The nanobody in this series covers a surface made mostly of loops on its target, a UBP-type domain-containing protein. Short stretches of strand and helix complete the patch, which mixes aromatic rings with polar and charged side chains. Structures and binding effects alike are inferred by computation here, and none has been measured.

The target: MTSDTGIDPTVPPSGTGCVECDAADGWWFHLRRCASCGHVGCCDSSPGQHATGHYRSTGHPVVQSFEPGEEWYWDYATSEVRESGPELAPPGSHPADQPSPGPAGRVPADWASTLHR

The starting nanobody: QVQLQESGGGLVQPGGSLRLSCAASGFRLRRHENYWVRQAPEKGLEWVSTIRGRGGPTYYKDSVKGRFTVSRDNAKNTLYLQMNSLKPEDAAQYYCATMIDFGPNDDFYRGQGTQVTVSS

Computed backbone of the complex, before any changes:
Amino acid sequence: MTSDTGIDPTVPPSGTGCVECDAADGWWFHLRRCASCGHVGCCDSSPGQHATGHYRSTGHPVVQSFEPGEEWYWDYATSEVRESGPELAPPGSHPADQPSPGPAGRVPADWASTLHR
Amino acid sequence: QVQLQESGGGLVQPGGSLRLSCAASGFRLRRHENYWVRQAPEKGLEWVSTIRGRGGPTYYKDSVKGRFTVSRDNAKNTLYLQMNSLKPEDAAQYYCATMIDFGPNDDFYRGQGTQVTVSS
């Protein structure tokens, strides 16, 4: 069985924030972009872990970091990090001036306390 | 194993300067988002500054903008915080921290901290 690589480099990201967090008034640390369909979800350090949830519901195995200056990929099916891959449709990240964690107004005042773990 | 070790704290007069260092081992700082956070007595941890990986942008808490500068020396695998024009409200235990969040696990790492005291 030849399967696709889980990457469609022509698909742009869904937006600049986590889709599920925006719908549920949640917040995120970092963002991941599904390399197959462009879904933007929050990372596993975030309360919602929506990028992992997206993999579980769709089977789309590959995400790219959506953080400015980061180009690595994560493959959920193989549990491997790749430092490089094909260039995906722009934009390659959320805007540099968008806060991490974000979005403004939904991040708890004590978010830095999560760095204890 | 991941380790972070802060140094460079001390006693300084208001308006003075200090440079904090954070030596990292077991991973490369340049591949991750690095932070300075601080804790004053009877307060929770407070974010101070971020430097993104790969020579990416820097960010600062509003009250320290223009006074503090975060930087990274990739060859030495060391994070710095240059603190100028120090005020009594800057007195705290300062920690460097790194989020290593590849894959499904959240791994936050921080050191033991270094004390900054600003005398009145």

Numbering runs sequentially along each chain, without an antibody scheme. Each round makes replacements in the parent sequence, the best binder so far, and they carry forward only if the variant ranks above it.

What does P104K do in the binder's CDR3 loop?

Result: It is predicted to diminish binding. Pro104 rests against the target's Trp74, whereas the lysine variant has no reliable modelled position. Proline may offer both a compact nonpolar surface and useful stiffness.

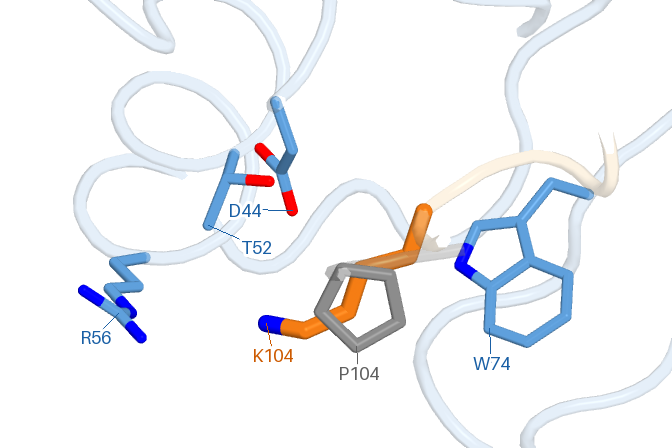
P104K near target Asp44 and Trp74, with the old side chain gray, the new one orange and target residues blue. In every panel, a dashed line is a polar contact in that particular model; a bond that most other predictions lack is treated as absent in the text.

How does R54S fare in CDR2?

Result: Predicted binding is about the same. Arg54 forms a salt bridge with target Glu71, while serine only grazes target Gly69. That bridge apparently contributes little.

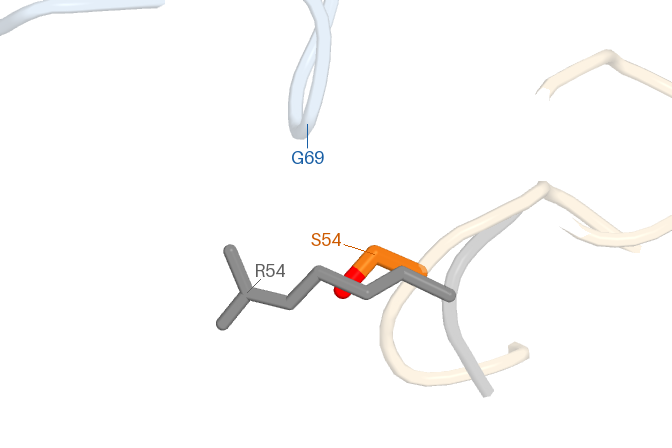
R54S beside target Gly69, with the old binder laid onto the new pose.

What happens with E33R and D101E together?

Result: The variant is predicted to bind far worse and has no dependable pose. In the parent sequence, both residues hydrogen-bond to target His30, and Asp101 also pairs with target Arg32. Reversing one charge and lengthening the other side chain could upset this network, though their effects cannot be separated.

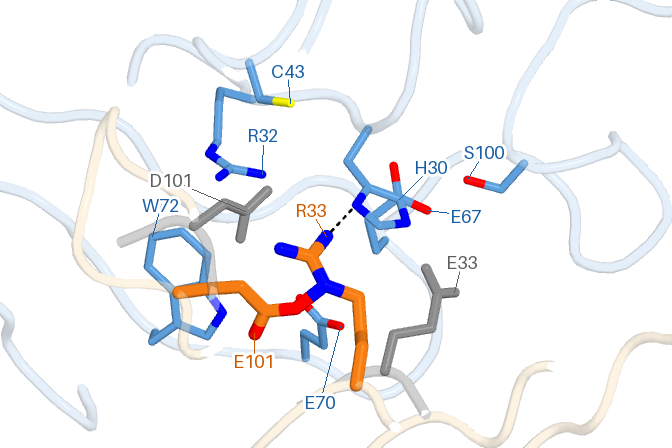
E33R and D101E among target His30, Arg32 and Glu67.

What about Y35W with F102L?

Result: The modelled interaction is about as strong as before. Tyr35 only brushes the target, while tryptophan lies against its Phe29, Trp111 and Leu115. Meanwhile, leucine gives up most of Phe102's packing on target Trp72 and Val81, so a gain and a loss may cancel.

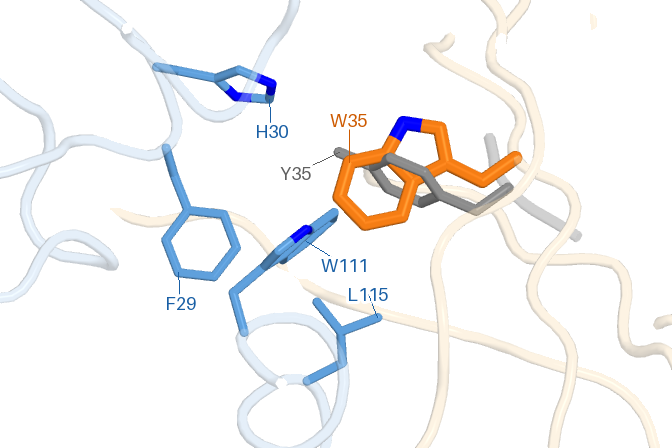
Y35W with target Phe29, His30, Trp111 and Leu115.

How do R54S and Y59N behave as a pair?

Result: Expected binding is essentially unchanged. Neither new residue holds a steady contact, so the bridge to target Glu71 and Tyr59's hydrogen bond to the target Ala96 backbone disappear. The pose shifts and binder Arg52 takes up that backbone, perhaps compensating.

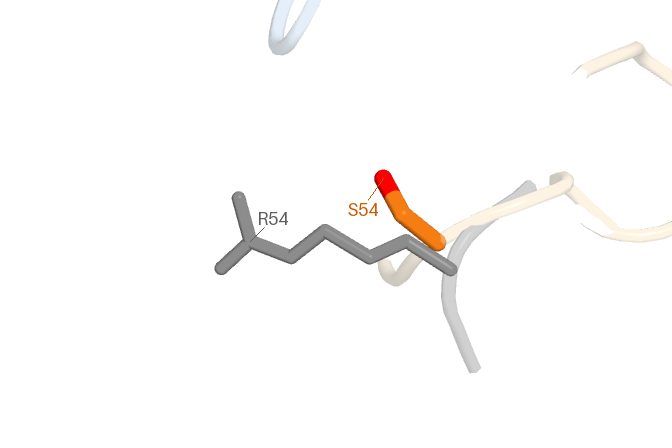
R54S with the old binder laid onto the new pose and no target residue near enough to draw.

What does D106L do in CDR3?

Result: This variant is predicted to bind far more tightly and becomes the parent sequence. Asp106 made only glancing contact with target Asp44 and Ser45. Leucine nestles against target Phe29, His30, Cys43 and Ser45, and its backbone hydrogen-bonds to that serine. A nonpolar side chain probably suits this pocket better than a charge that is costly to bury.

The pose also shifts. Among other changes, binder Tyr35 gains a hydrogen bond to the target Ser100 backbone, and binder Arg31 loses its salt bridge to target Glu83.

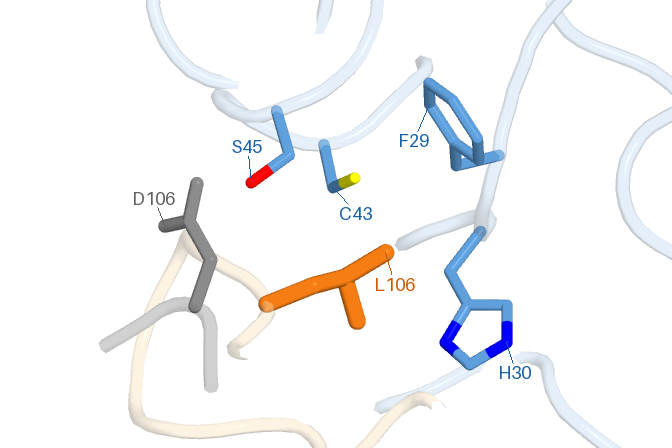
D106L among target Phe29, His30, Cys43 and Ser45, with the old binder laid onto the new pose.

What is the effect of R54A?

Result: Predicted binding holds level. Arg54 now merely skims target Gly69, and alanine makes no lasting contact, so there seems little to lose.

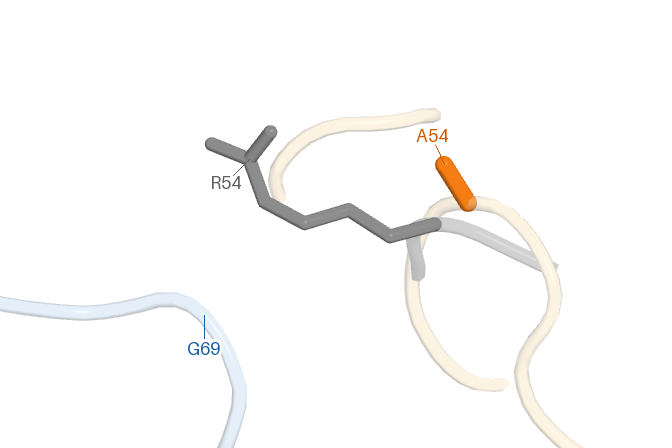
R54A beside target Gly69.

How does Y35R with G103A fare?

Result: This is expected to be a far weaker binder, and its placement is uncertain. Tyr35 had bonded to the target Ser100 backbone and leaned on target Pro101 and Trp111, while Gly103's backbone bonded to target Arg32. Either a buried charge or a crowded turn could be responsible.

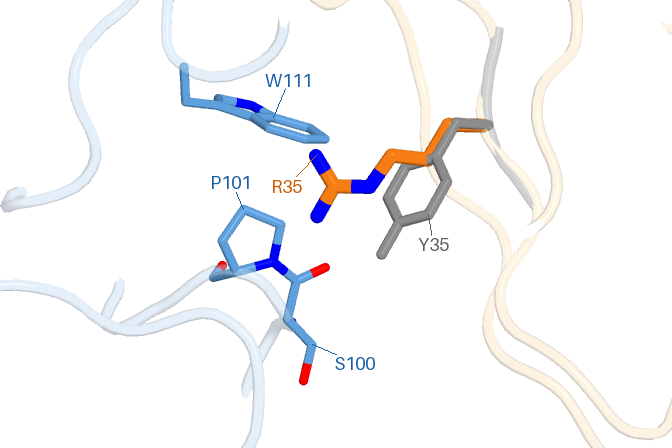
Y35R near target Ser100, Pro101 and Trp111, with the variant laid onto the earlier pose.

What comes of combining E33D and R54S?

Result: The pair is predicted to boost binding, and both replacements enter the parent sequence. Asp33 keeps the hydrogen bond to target His30 and adds one to target Ser100, giving up glutamate's packing on both. Binder Arg52 loses its own bond to that serine, and Ser54 hardly reaches target Pro68. Since R54S alone was neutral earlier, the shorter acid is the likelier contributor, although it is never tested alone.

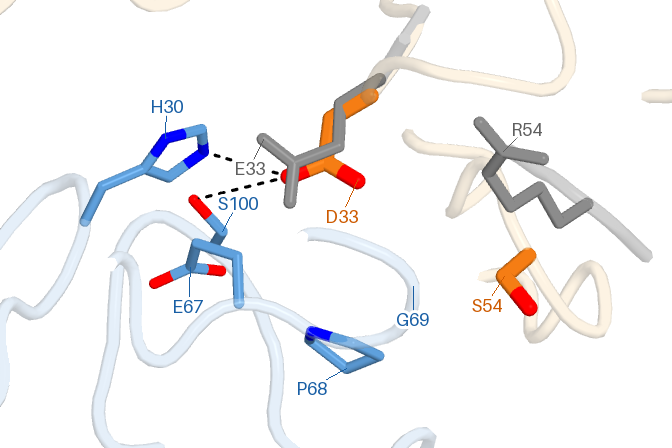
E33D and R54S with target His30, Glu67, Pro68 and Ser100.

What does F108D do?

Result: The modelled interaction gets much weaker. Phe108 sits against target Phe29 and Leu115, while aspartate manages only a faint contact with target Arg117. A small charged group is probably a poor cover for this greasy patch.

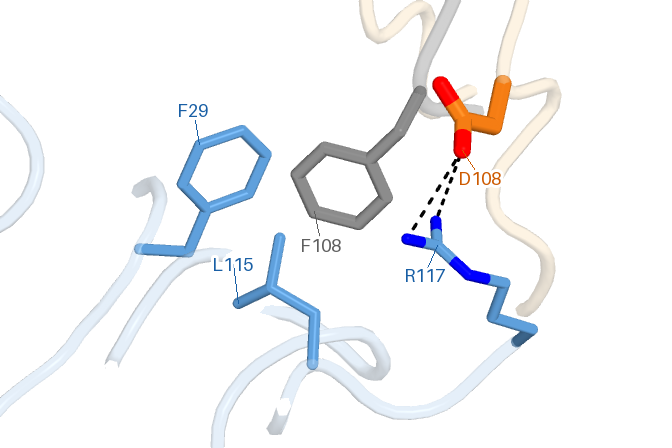
F108D near target Phe29, Leu115 and Arg117.

And G103F together with F108I?

Result: The variant is predicted to bind far more weakly. Phe103 packs against target Arg32, Trp72, Trp74 and Tyr76, but glycine's backbone bond to that arginine goes, as does binder Pro104's backbone bond to target Asp44. Ile108 keeps target Leu115 and loses Phe29. The added packing may not repay a disturbed loop.

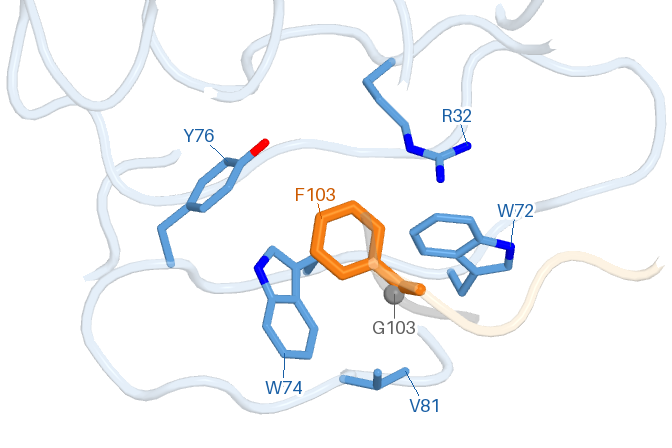
G103F among target Arg32, Trp72, Trp74 and Tyr76.

What happens when M99L accompanies P104Y?

Result: Predicted binding falls sharply. Leu99 retains methionine's contact with target Phe29 and adds His30. Tyr104 reaches target Trp74 and Tyr76, but loses proline's packing and backbone bond with target Asp44. That loss is a plausible cause, although M99L may contribute.

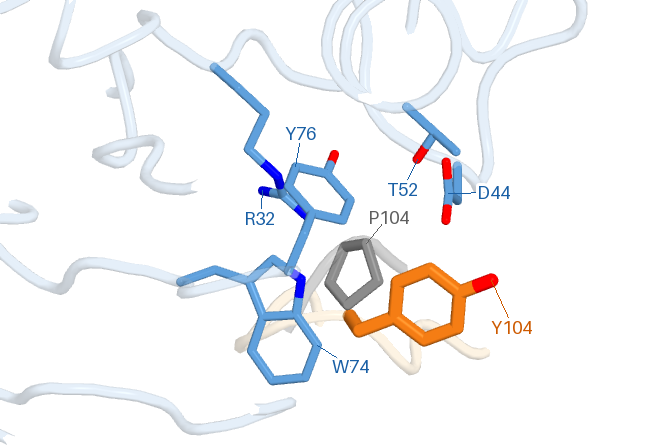
P104Y near target Asp44, Trp74 and Tyr76.

How about N105D with L106W?

Result: These replacements are predicted to diminish binding greatly. Where Asn105 was scarcely engaged, aspartate hydrogen-bonds to target Arg32 and Ser45, but also lies against the target's acidic Asp44. Trp106 keeps target Phe29 and Ser45 and reaches Leu115, while losing His30 and Cys43. The ring may be too large for leucine's pocket, or the neighboring acids may repel.

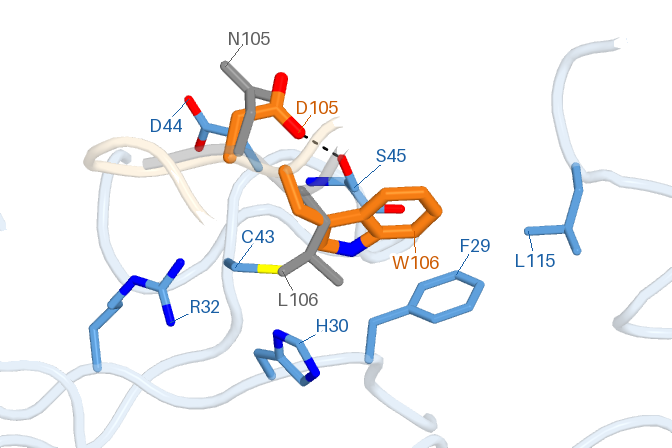
L106W and N105D with target Phe29, His30, Cys43, Asp44 and Ser45.

What do N105G and F108Y do together?

Result: The variant is predicted to bind better and takes over as the parent sequence. Gly105 makes a backbone hydrogen bond to target Arg32, which asparagine only brushed, and binder Pro104 gains packing on target Tyr76. Tyr108 holds on to target Leu115, though not Phe29. Glycine's flexibility may help the loop settle, but neither replacement can be credited alone.

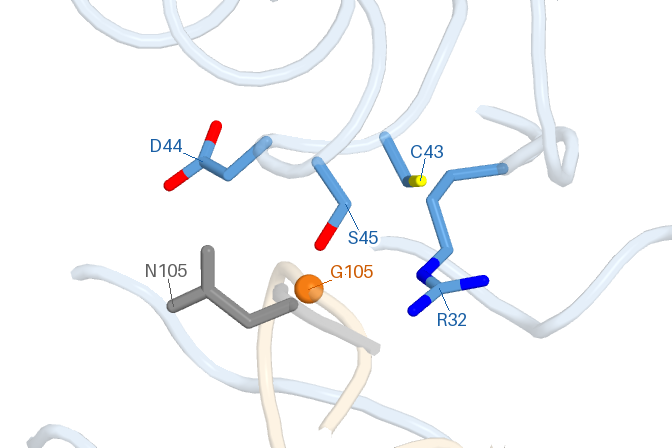
N105G beside target Arg32, Cys43, Asp44 and Ser45.

What is the effect of M99Q?

Result: The modelled interaction gets weaker. Both side chains contact target Phe29 and Leu115, so the contacts alone do not explain it. Burying a polar amide against those nonpolar residues may be the cost.

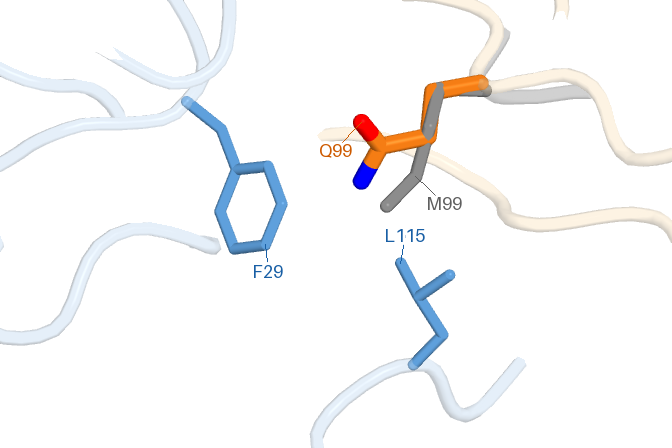
M99Q with target Phe29 and Leu115.

How does D101S fare?

Result: It is expected to bind about equally well. Serine stays against target Trp72 but drops the hydrogen bond to target His30 and the salt bridge to Arg32. It also removes a negative charge near target Glu70, which may offset those losses.

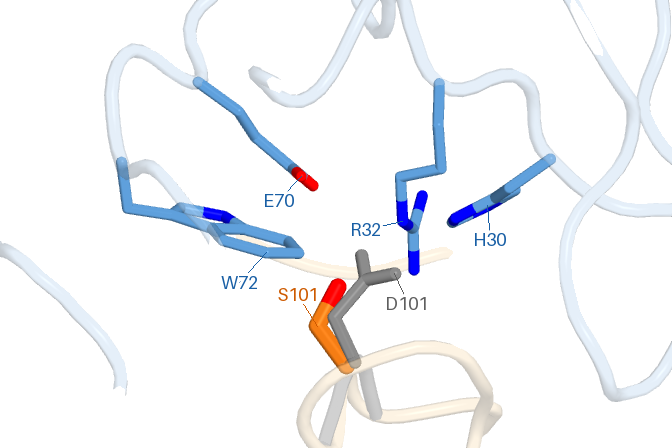
D101S among target His30, Arg32, Glu70 and Trp72.

What follows from P104W plus G105Y?

Result: This is expected to be a much weaker binder. Of proline's target partners, Asp44, Trp74 and Tyr76, tryptophan keeps only Trp74. Tyr105 loses the backbone bond to target Arg32, and binder Leu106 comes away from target Phe29. The turn seems unable to accommodate both large rings.

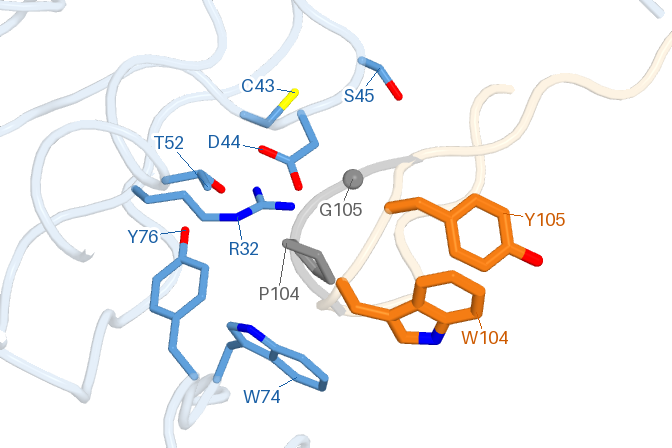
P104W and G105Y near target Arg32, Asp44, Trp74 and Tyr76.

What about D101I with Y108L?

Result: The pair is predicted to bind far worse. Ile101 keeps target Trp72 without aspartate's polar bonds, while Leu108 extends from target Leu115 to His116 and Arg117. Elsewhere, binder Tyr35, Arg52 and Tyr59 lose their hydrogen bonds to the target backbone, though Tyr59 finds another. Since serine was tolerated at 101, the missing ring at 108 or isoleucine's branched bulk may matter more than the missing acid.

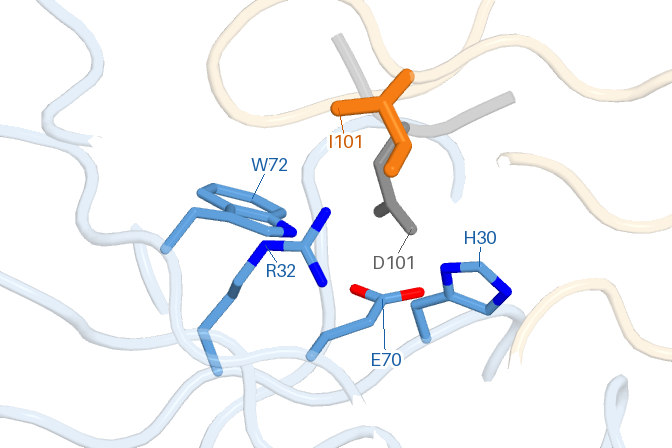
D101I with target His30, Arg32, Glu70 and Trp72.

How do R52A and G103D fare together?

Result: Predicted binding is far weaker, with no trustworthy pose. Arg52 had paired with target Glu67 and bonded to the target Gln98 backbone, which alanine's side chain cannot do. Aspartate at 103 may also distort the turn where glycine bonded to target Arg32.

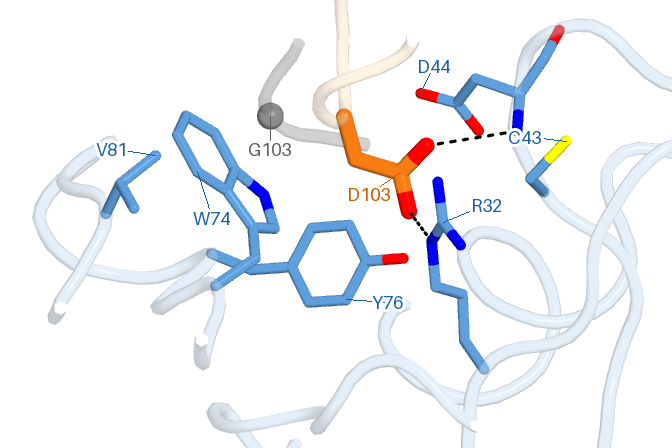
G103D near target Arg32, Asp44, Trp74 and Tyr76.

The best design overall carries E33D, R54S, N105G, D106L and F108Y. It is predicted to bind far better than the start, with a confidently modelled interface.

Its sequence: QVQLQESGGGLVQPGGSLRLSCAASGFRLRRHDNYWVRQAPEKGLEWVSTIRGSGGPTYYKDSVKGRFTVSRDNAKNTLYLQMNSLKPEDAAQYYCATMIDFGPGLDYYRGQGTQVTVSS

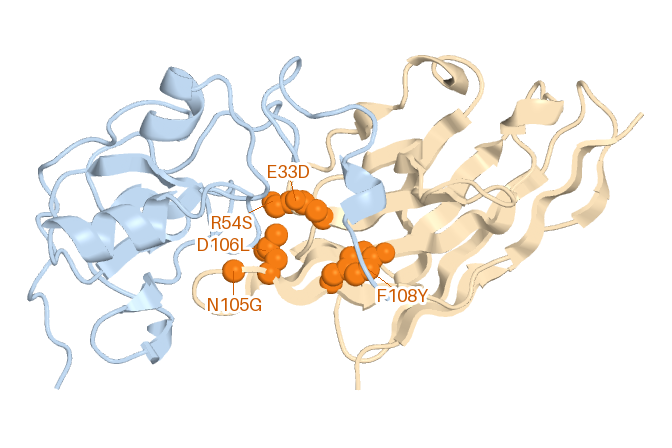
The whole final complex, with the target pale blue, the binder pale orange and side chains that differ from the start as orange spheres.

Against this target, the predictions favor a CDR3 that covers the nonpolar surface with well-fitted side chains. Leucine at binder position 106 has the clearest support, sitting among target Phe29, His30, Cys43 and Ser45. Methionine at 99 and an aromatic ring at 108 extend that cover to target Leu115. They also favor a compact Gly103, Pro104, Gly105 turn, whose backbone bonds to target Arg32 and Asp44 while the proline meets target Trp74 and Tyr76.

Around this core, the favored binder has a short acid at 33 for target His30 and Ser100, an aromatic residue at 35 alongside framework Trp47 for target Trp111, and arginine at 52 for target Glu67. These preferences are less certain because they rest on paired replacements and modelled contacts. Binder position 54 tolerates small residues and 101 accepts serine, so a salt bridge need not be essential. The predictions argue against bulky residues in the turn and against charged or polar replacements for the nonpolar side chains at 99 and 106 or the ring at 108. Extra contacts do not appear to pay when they cost the loop its backbone hydrogen bonds.